# Shaping a nanobody around a tryptophan in NIF3

A tryptophan sits in a loop of NGG1p interacting factor NIF3, from Gammaproteobacteria, and our starting nanobody surrounds it with both framework and CDR residues. All structures and binding effects described here are computed, not measured.

The target sequence: MSQIMFVETFRIKVYVIEECVEKVLNAVQRVTNLKYGNYDGVSWCSHPGVERCTPREGSDTWGGSIGEPFFIGSIQIEFSIPRDKELLSKVVEMIFESHPWDEPVISIFESVETRKNGVI

The starting nanobody: QVQLVESGGGLVQVGGSLRLSCVVSGSISGFPVVGWYRQAPGKRREMVADIYSRRKIEYAGSVKGRFTISRDNAKKTSYLQMNNVKPEDTGVYYCRLLLVYEYWGQGTQVTVSS

Predicted structure:
């Protein structure tokens, strides 16, 4: 008999330029399989979006511009890992290592997700 | 209008050096990804080097240790220093700039002769 279970996870969101999506996902998979049932490597990726910011004093912008907003295209990656803080730390480290930005935007949510029985 | 103009290409002997420049004009700011790509005869365009951020620079394996990408943000200029060039480095070199859209120069020919 199958049974729906509720499991505690961290849901992680990362924004990255499209050409680096696979680099980030591959780096994460060096420390976790991204497992969902009989699948591994499980993630969700958006269509391209736009990140916006305005550089201020202390930034080293192209052409020296400060106070002008700029925009860059990116993909939102989402995936889940077990609610394990040691694993989370390793995953975040892999994202920082592989990501094209010095300080990537990473959001971490405590979540509850559904699984069917027979899934670890 | 954003324009990318490469310069510095030409004929260089095997083992020699060449410096490519790309001057970017037009309304563009922020922190674009800046790179150099190349296309050899009969091949697809390939990455040579990309600057993603101050500390994140990527090189193609075939040029690592020989080529250096750099940029002068104030001058809106990127550079590719090509040292110890090989015949395999022959091709058209394109500068690239990435924000929301991807911008390319028209290319500069590099020919490595023996």
């Amino acid at each position: 008999m199958s049974q729906i279970m509720f499991v505690e996870t961290f849901r992680i969101k990362v924004y990255v330029i499209e050409e680096c999506v696979e680099k980030v996902l591959n780096a994460v998979q060096r420390v976790t399989n991204l497992k969902y049932g009989n699948y591994d490597g499980v993630s969700w990726c958006s269509h391209p979006g736009v990140e916006r910011c305005t550089p201020r004093e202390g930034s080293d912008t192209w052409g020296g511009s400060i106070g002008e907003p700029f925009f860059i295209g990116s993909i939102q990656i989402e995936f889940s890992i077990p609610r394990d803080k040691e694993l989370l730390s390793k995953v975040v480290e892999m994202i920082f290592e592989s990501h094209p930005w010095d300080e990537p935007v990473i959001s971490i949510f405590e979540s509850v997700e559904t699984r069917k029985n027979g899934v670890i | 209008q954003v324009q990318l103009v490469e310069s510095g290409g030409g004929l260089v002997q095997v083992g020699g050096s060449l410096r490519l420049s790309c001057v970017v004009s037009g309304s563009i700011s922020g922190f674009p990804v800046v790179g150099w790509y190349r296309q050899a005869p009969g091949k697809r365009r390939e990455m040579v080097a990309d600057i993603y951020s101050r500390r994140k620079i990527e090189y193609a394996g075939s040029v690592k240790g020989r080529f250096t990408i750099s940029r002068d943000n104030a001058k809106k200029t990127s550079y590719l220093q090509m040292n110890n060039v090989k015949p395999e480095d022959t091709g058209v070199y394109y500068c690239r700039l990435l924000l929301v859209y991807e911008y390319w120069g028209q290319g500069t020919q590099v020919t490595v002769s023996s």

Numbering runs sequentially along each chain rather than by an antibody scheme. The tryptophan is the target's W62. Elsewhere, the binder's CDR2 meets the target loop holding P100, W101 and D102, while CDR3 lies against the strand from F70 to I72. Each design is built on, and compared with, the best one so far, called the baseline.

## Around the target's tryptophans

How does predicted affinity respond to V33->E? It falls sharply. In CDR1, V33 rests against the target's W101, and with glutamate there the nanobody has no reliable modelled pose. A charge probably sits poorly against an aromatic ring, where it must shed water for little return. The baseline keeps valine.

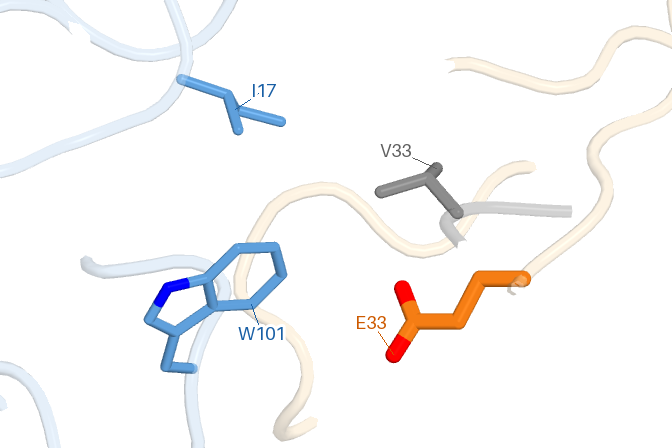
V33->E is laid onto the baseline pose near target I17 and W101, with the old side chain gray, the new one orange and target residues blue. In every panel, a dashed line is a polar contact in that particular model; the description keeps to bonds found in a majority of the models.

Is L97->I a good idea or a bad one for binding? A bad one here, as predicted binding drops. L97 in CDR3 leans on the target's W62, and the isoleucine design cannot be placed with confidence. Isoleucine is the same size but branches closer to the backbone; the contacts do not show why that matters. Leucine stays.

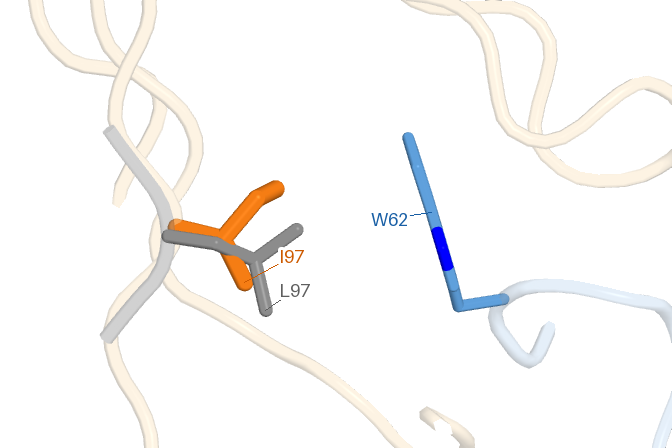
L97->I is shown beside target W62.

Does G30->Y reduce predicted binding? Yes, severely. The backbone of G30 in CDR1 hydrogen bonds to the backbone of the target's W62, and no convincing pose emerges with tyrosine. Such a close approach may depend on glycine's flexibility or its lack of a side chain. The substitution is dropped.

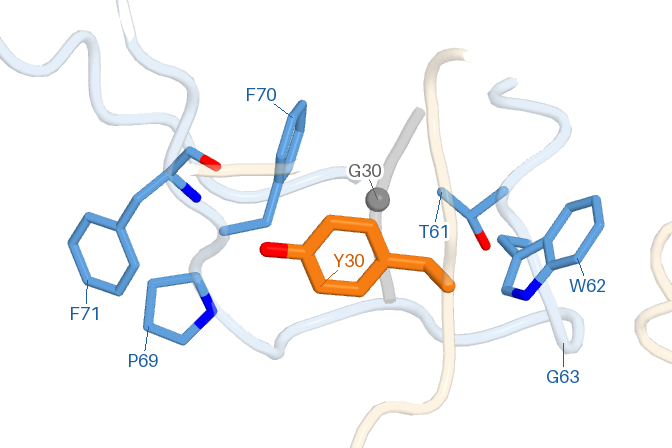
G30->Y is laid onto the baseline pose among target T61 to G63 and P69 to F71.

Is K56->H predicted to strengthen or weaken binding? To weaken it greatly. K56 in CDR2 lies against the target's P100 and hydrogen bonds to the backbone of F96, H99 and W101. With histidine, the binding geometry becomes uncertain. Shorter and mostly uncharged, it probably cannot serve those carbonyls as lysine's flexible, positive tip does. Lysine remains.

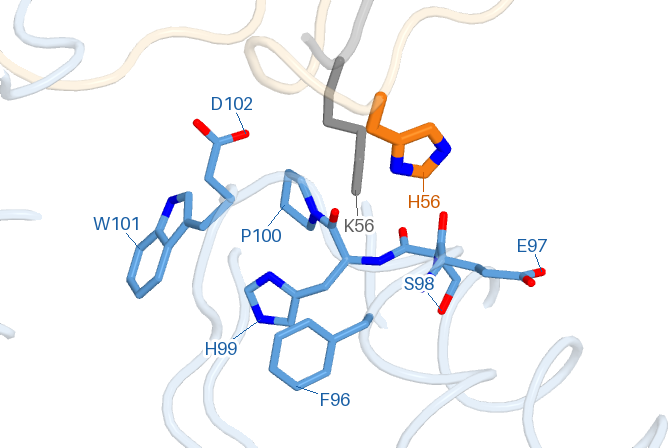
K56->H is shown with target residues F96 through D102.

Is G30->D a neutral change? No, it is predicted to be very detrimental, and it is discarded. Glycine's backbone bond to the target's W62 again gives way to an unresolved pose. Aspartate is much smaller than tyrosine and chemically unlike it, which suggests that the shared problem is losing glycine.

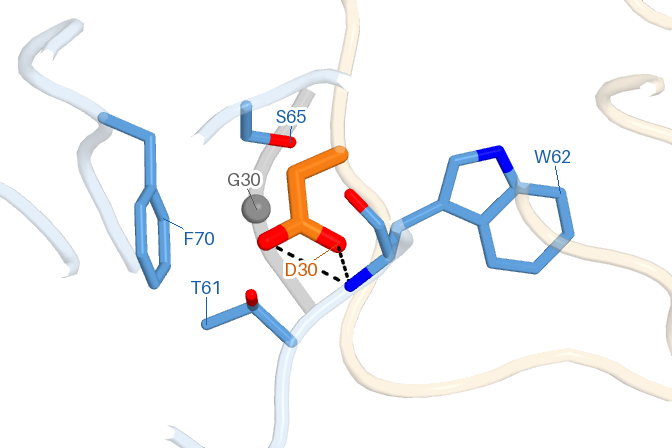
G30->D is shown near target T61, W62, S65 and F70.

Is the predicted effect of P32->A with L98->A positive, negative or null? Strongly negative. P32 in CDR1 presses against the target's W62, while L98 in CDR3 only grazes I17, E19 and I72. The design has no dependable pose. Losing proline's rigidity and packing is a plausible cause, but either substitution could be responsible, and neither is kept.

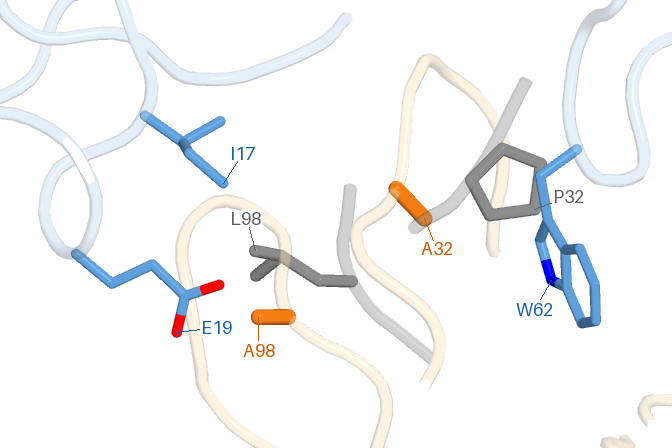
P32->A and L98->A are shown with target I17, E19 and W62.

What happens to predicted affinity with P32->V and S53->R? It falls steeply, leaving the baseline unchanged. Besides replacing the proline against the target's W62, this design removes a CDR2 serine that hydrogen bonds to the target's D102 and the backbone of P100. No trustworthy pose results. Valine may reshape CDR1, or arginine may crowd CDR2; their effects cannot be separated.

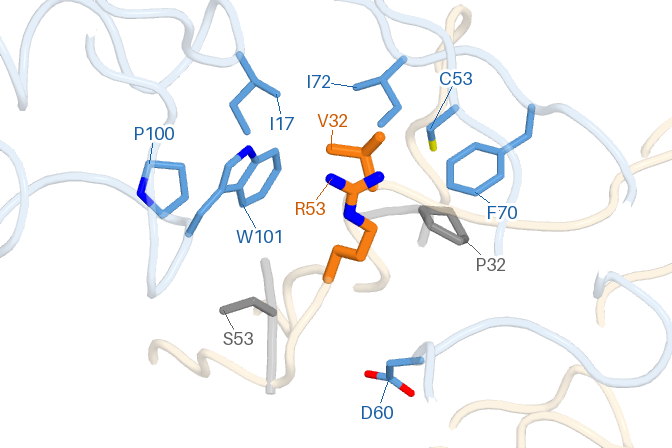
P32->V and S53->R are shown with target I17, C53, D60, F70, I72, P100 and W101.

## Along the target's strand and D102 loop

Is S29->Q a good or a bad move? A decidedly bad one for predicted binding, so serine stays. S29 in CDR1 only brushes the target's W62, S65, E68, P69 and F70, yet glutamine leaves the nanobody without a well-defined pose. Those faint contacts do not explain so large a loss.

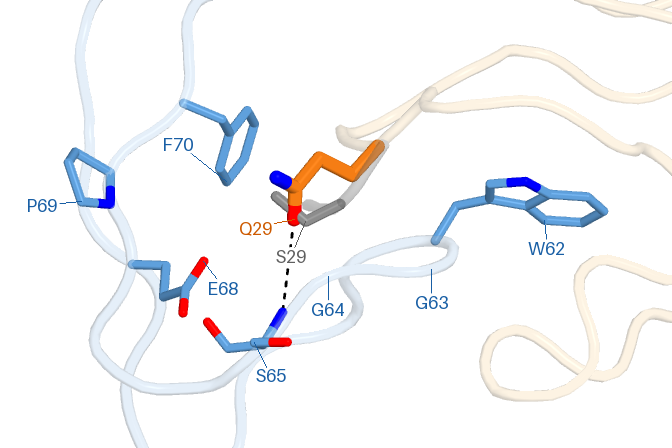
S29->Q is shown near target W62 to S65 and E68 to F70.

Do S53->D and L99->M together reduce binding? No, they are predicted to increase it, and both enter the baseline. D53 trades serine's hydrogen bonds for one to the backbone of the target's D102, and nestles against W101 and D102. In CDR3, M99 keeps leucine's contact with the target's F70, gives up I72 and gains a backbone-to-backbone hydrogen bond with G73.

Other binder residues adjust. F31 shifts from the target's D60 to P55, Y52 loses its hydrogen bond to E19 but meets W101, K56 reaches the backbone of E97, and R54 loses its salt bridge to D60. The interface appears to resettle, and neither substitution can take the credit alone.

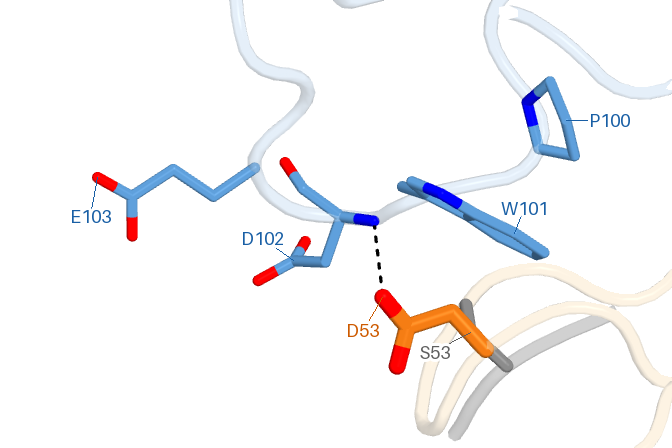
S53->D is shown beside target P100, W101, D102 and E103.

Are S29->N and R55->N predicted to strengthen or weaken binding? To strengthen it, and both are carried forward. Where serine made only glancing contacts, N29 hydrogen bonds to the backbone of the target's P69. In CDR2, R55's salt bridge to the target's D102 becomes a hydrogen bond from N55's backbone, and the binder's D53 now lies near D102's like charge. Asparagine may fit position 29 where the longer glutamine does not, though its share of the gain is unknown.

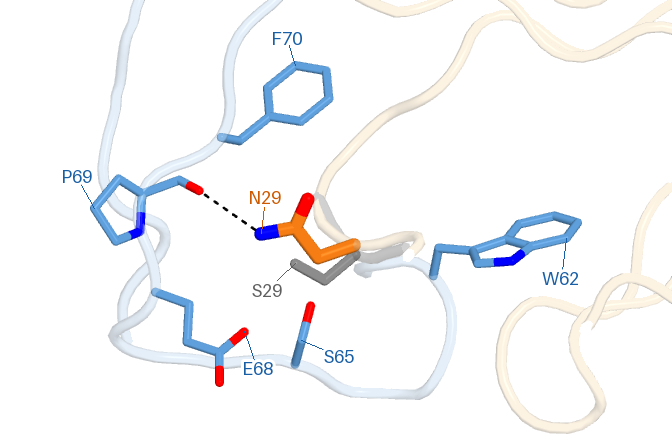
S29->N is shown with target W62, S65, E68, P69 and F70.

## CDR1 beside the W62 loop

Is G30->S neutral for binding? No, the predicted loss is large, and glycine is retained. G30's backbone bonds to the target's W62 and, in this baseline, S65. Serine loses both bonds and touches the target's F70 instead, while the binder's F31 lets go of F70 and N55 loses its backbone bond to D102. New contacts from N29 to the target's S65 and E68 apparently cannot compensate. Even a small side chain seems to disturb this loop.

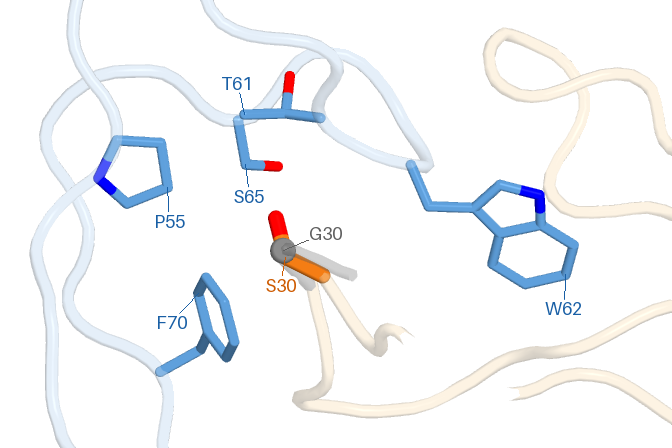
G30->S is shown among target P55, T61, W62, S65 and F70.

Is the effect of I28->Y with R54->T positive, negative or null? Negative in the prediction, by a wide margin, so both are set aside. I28 in CDR1 sits against the target's W62, whereas R54 in CDR2 now hardly reaches D102. The design yields no credible pose. Tyrosine may be too bulky beside the tryptophan, but threonine could also contribute.

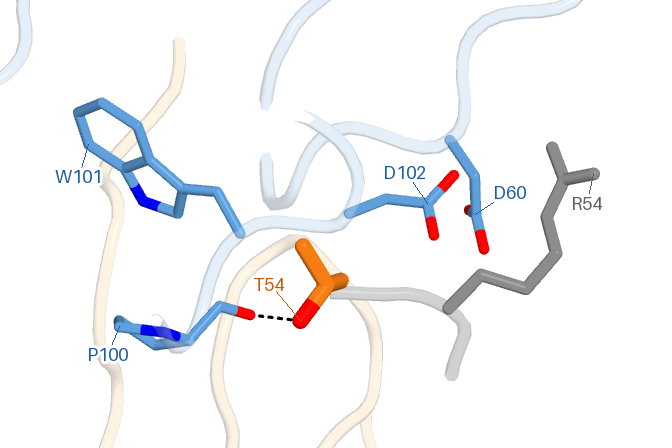
R54->T is shown near target D60, P100, W101 and D102.

How does I28->V change predicted affinity? It rises, and valine joins the baseline. Like isoleucine, V28 lies against the target's W62, and no contacts change elsewhere. Valine keeps the branched, hydrophobic shape with one carbon fewer, so it may fit more comfortably, though the contacts alone do not explain the gain.

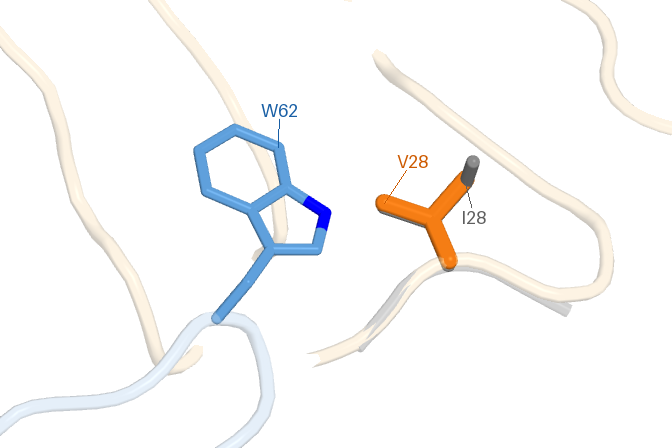
I28->V is shown beside target W62.

## CDR3 and CDR2 at the interface

Is pairing V28->I with R96->V a good idea or a bad one? Bad; predicted binding drops heavily, and the baseline stands. The first substitution restores isoleucine beside the target's W62, and the second removes CDR3's salt bridge to the target's E19. The pose becomes unreliable. Since the previous baseline docks with I28 and differs from this design only at position 96, losing arginine is the likelier cause.

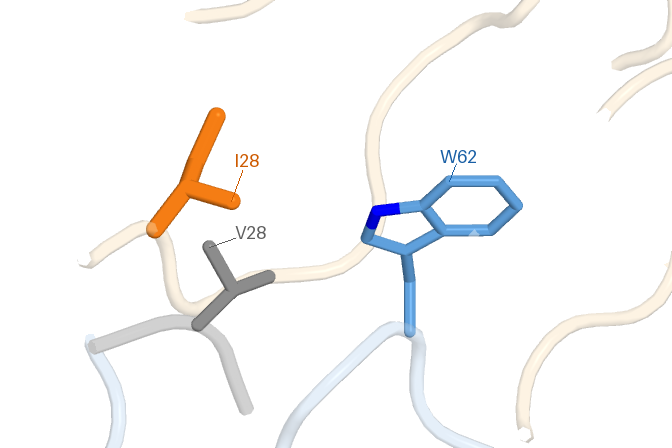
V28->I is shown next to target W62.

Does D53->V reduce predicted binding? Yes, substantially, so aspartate stays. Valine still touches the target's W101 but loses the packing and hydrogen bond with D102. The binder's N55 also parts from D102, and its Y52 from the target's C20. The polar network around aspartate seems to be worth more than relief from two neighboring negative charges.

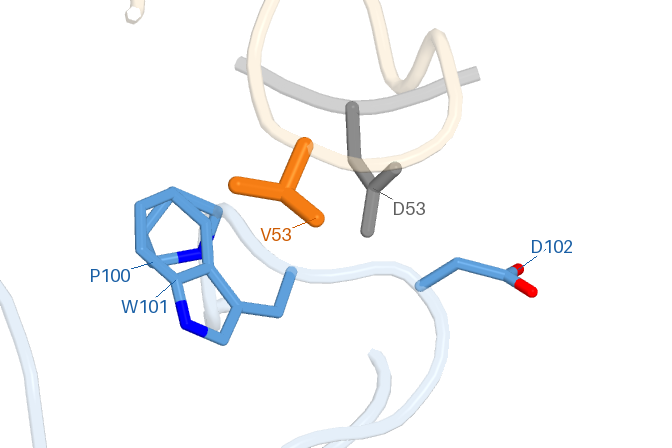
D53->V is shown with target P100, W101 and D102.

Is L97->I, made on the current baseline, predicted to strengthen or weaken binding? To strengthen it, and it is kept. Leucine now only skims the target's W62, as does isoleucine, while the binder's F31 gains a contact with the target's C53. The benefit may be indirect, through how the binder's loops settle. The same substitution lowers predicted binding in the starting design, so its effect evidently depends on the surrounding sequence.

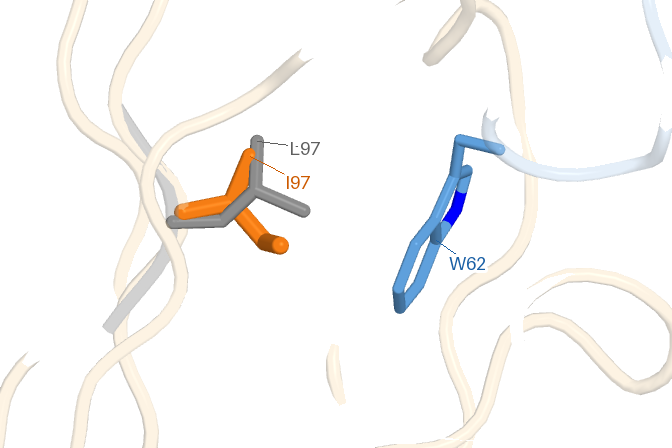
L97->I is shown alongside target W62.

## What this surface asks of a binder

That last design is the best overall, with a confidently modelled interface and far better predicted binding than the start. It carries I28->V, S29->N, S53->D, R55->N, L97->I and L99->M.

Its sequence: QVQLVESGGGLVQVGGSLRLSCVVSGSVNGFPVVGWYRQAPGKRREMVADIYDRNKIEYAGSVKGRFTISRDNAKKTSYLQMNNVKPEDTGVYYCRILMVYEYWGQGTQVTVSS

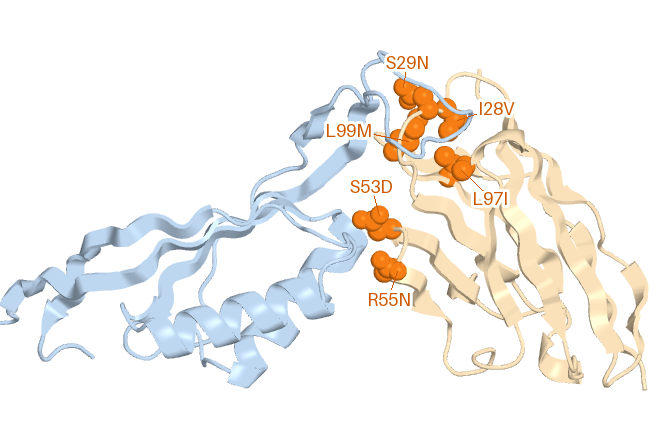
The whole final complex shows the target in pale blue and the binder in pale orange, with side chains that differ from the start as orange spheres.

The predictions favor a snug enclosure for the target's W62, built from the binder's compact V24, V28, P32 and V34 together with framework R71, N73 and K76. They favor glycine at binder position 30 for the backbone bond to that tryptophan, flanked by a hydrogen-bonding N29 and an aromatic F31. Along the target's strand, the preferred design places hydrophobic M99 and V100.

At the target's P100 to D102 loop, the favored binder offers nonpolar V33, aromatic Y52, short polar residues at 53 and 55, and a long, positive K56 to reach backbone carbonyls. It also keeps R96 opposite the target's E19.

The predictions argue against any side chain at binder position 30, a negative charge at 33, glutamine at 29, valine at 53 and histidine at 56. On evidence from paired substitutions, they also discourage replacing P32 or R96 and adding bulk at 28.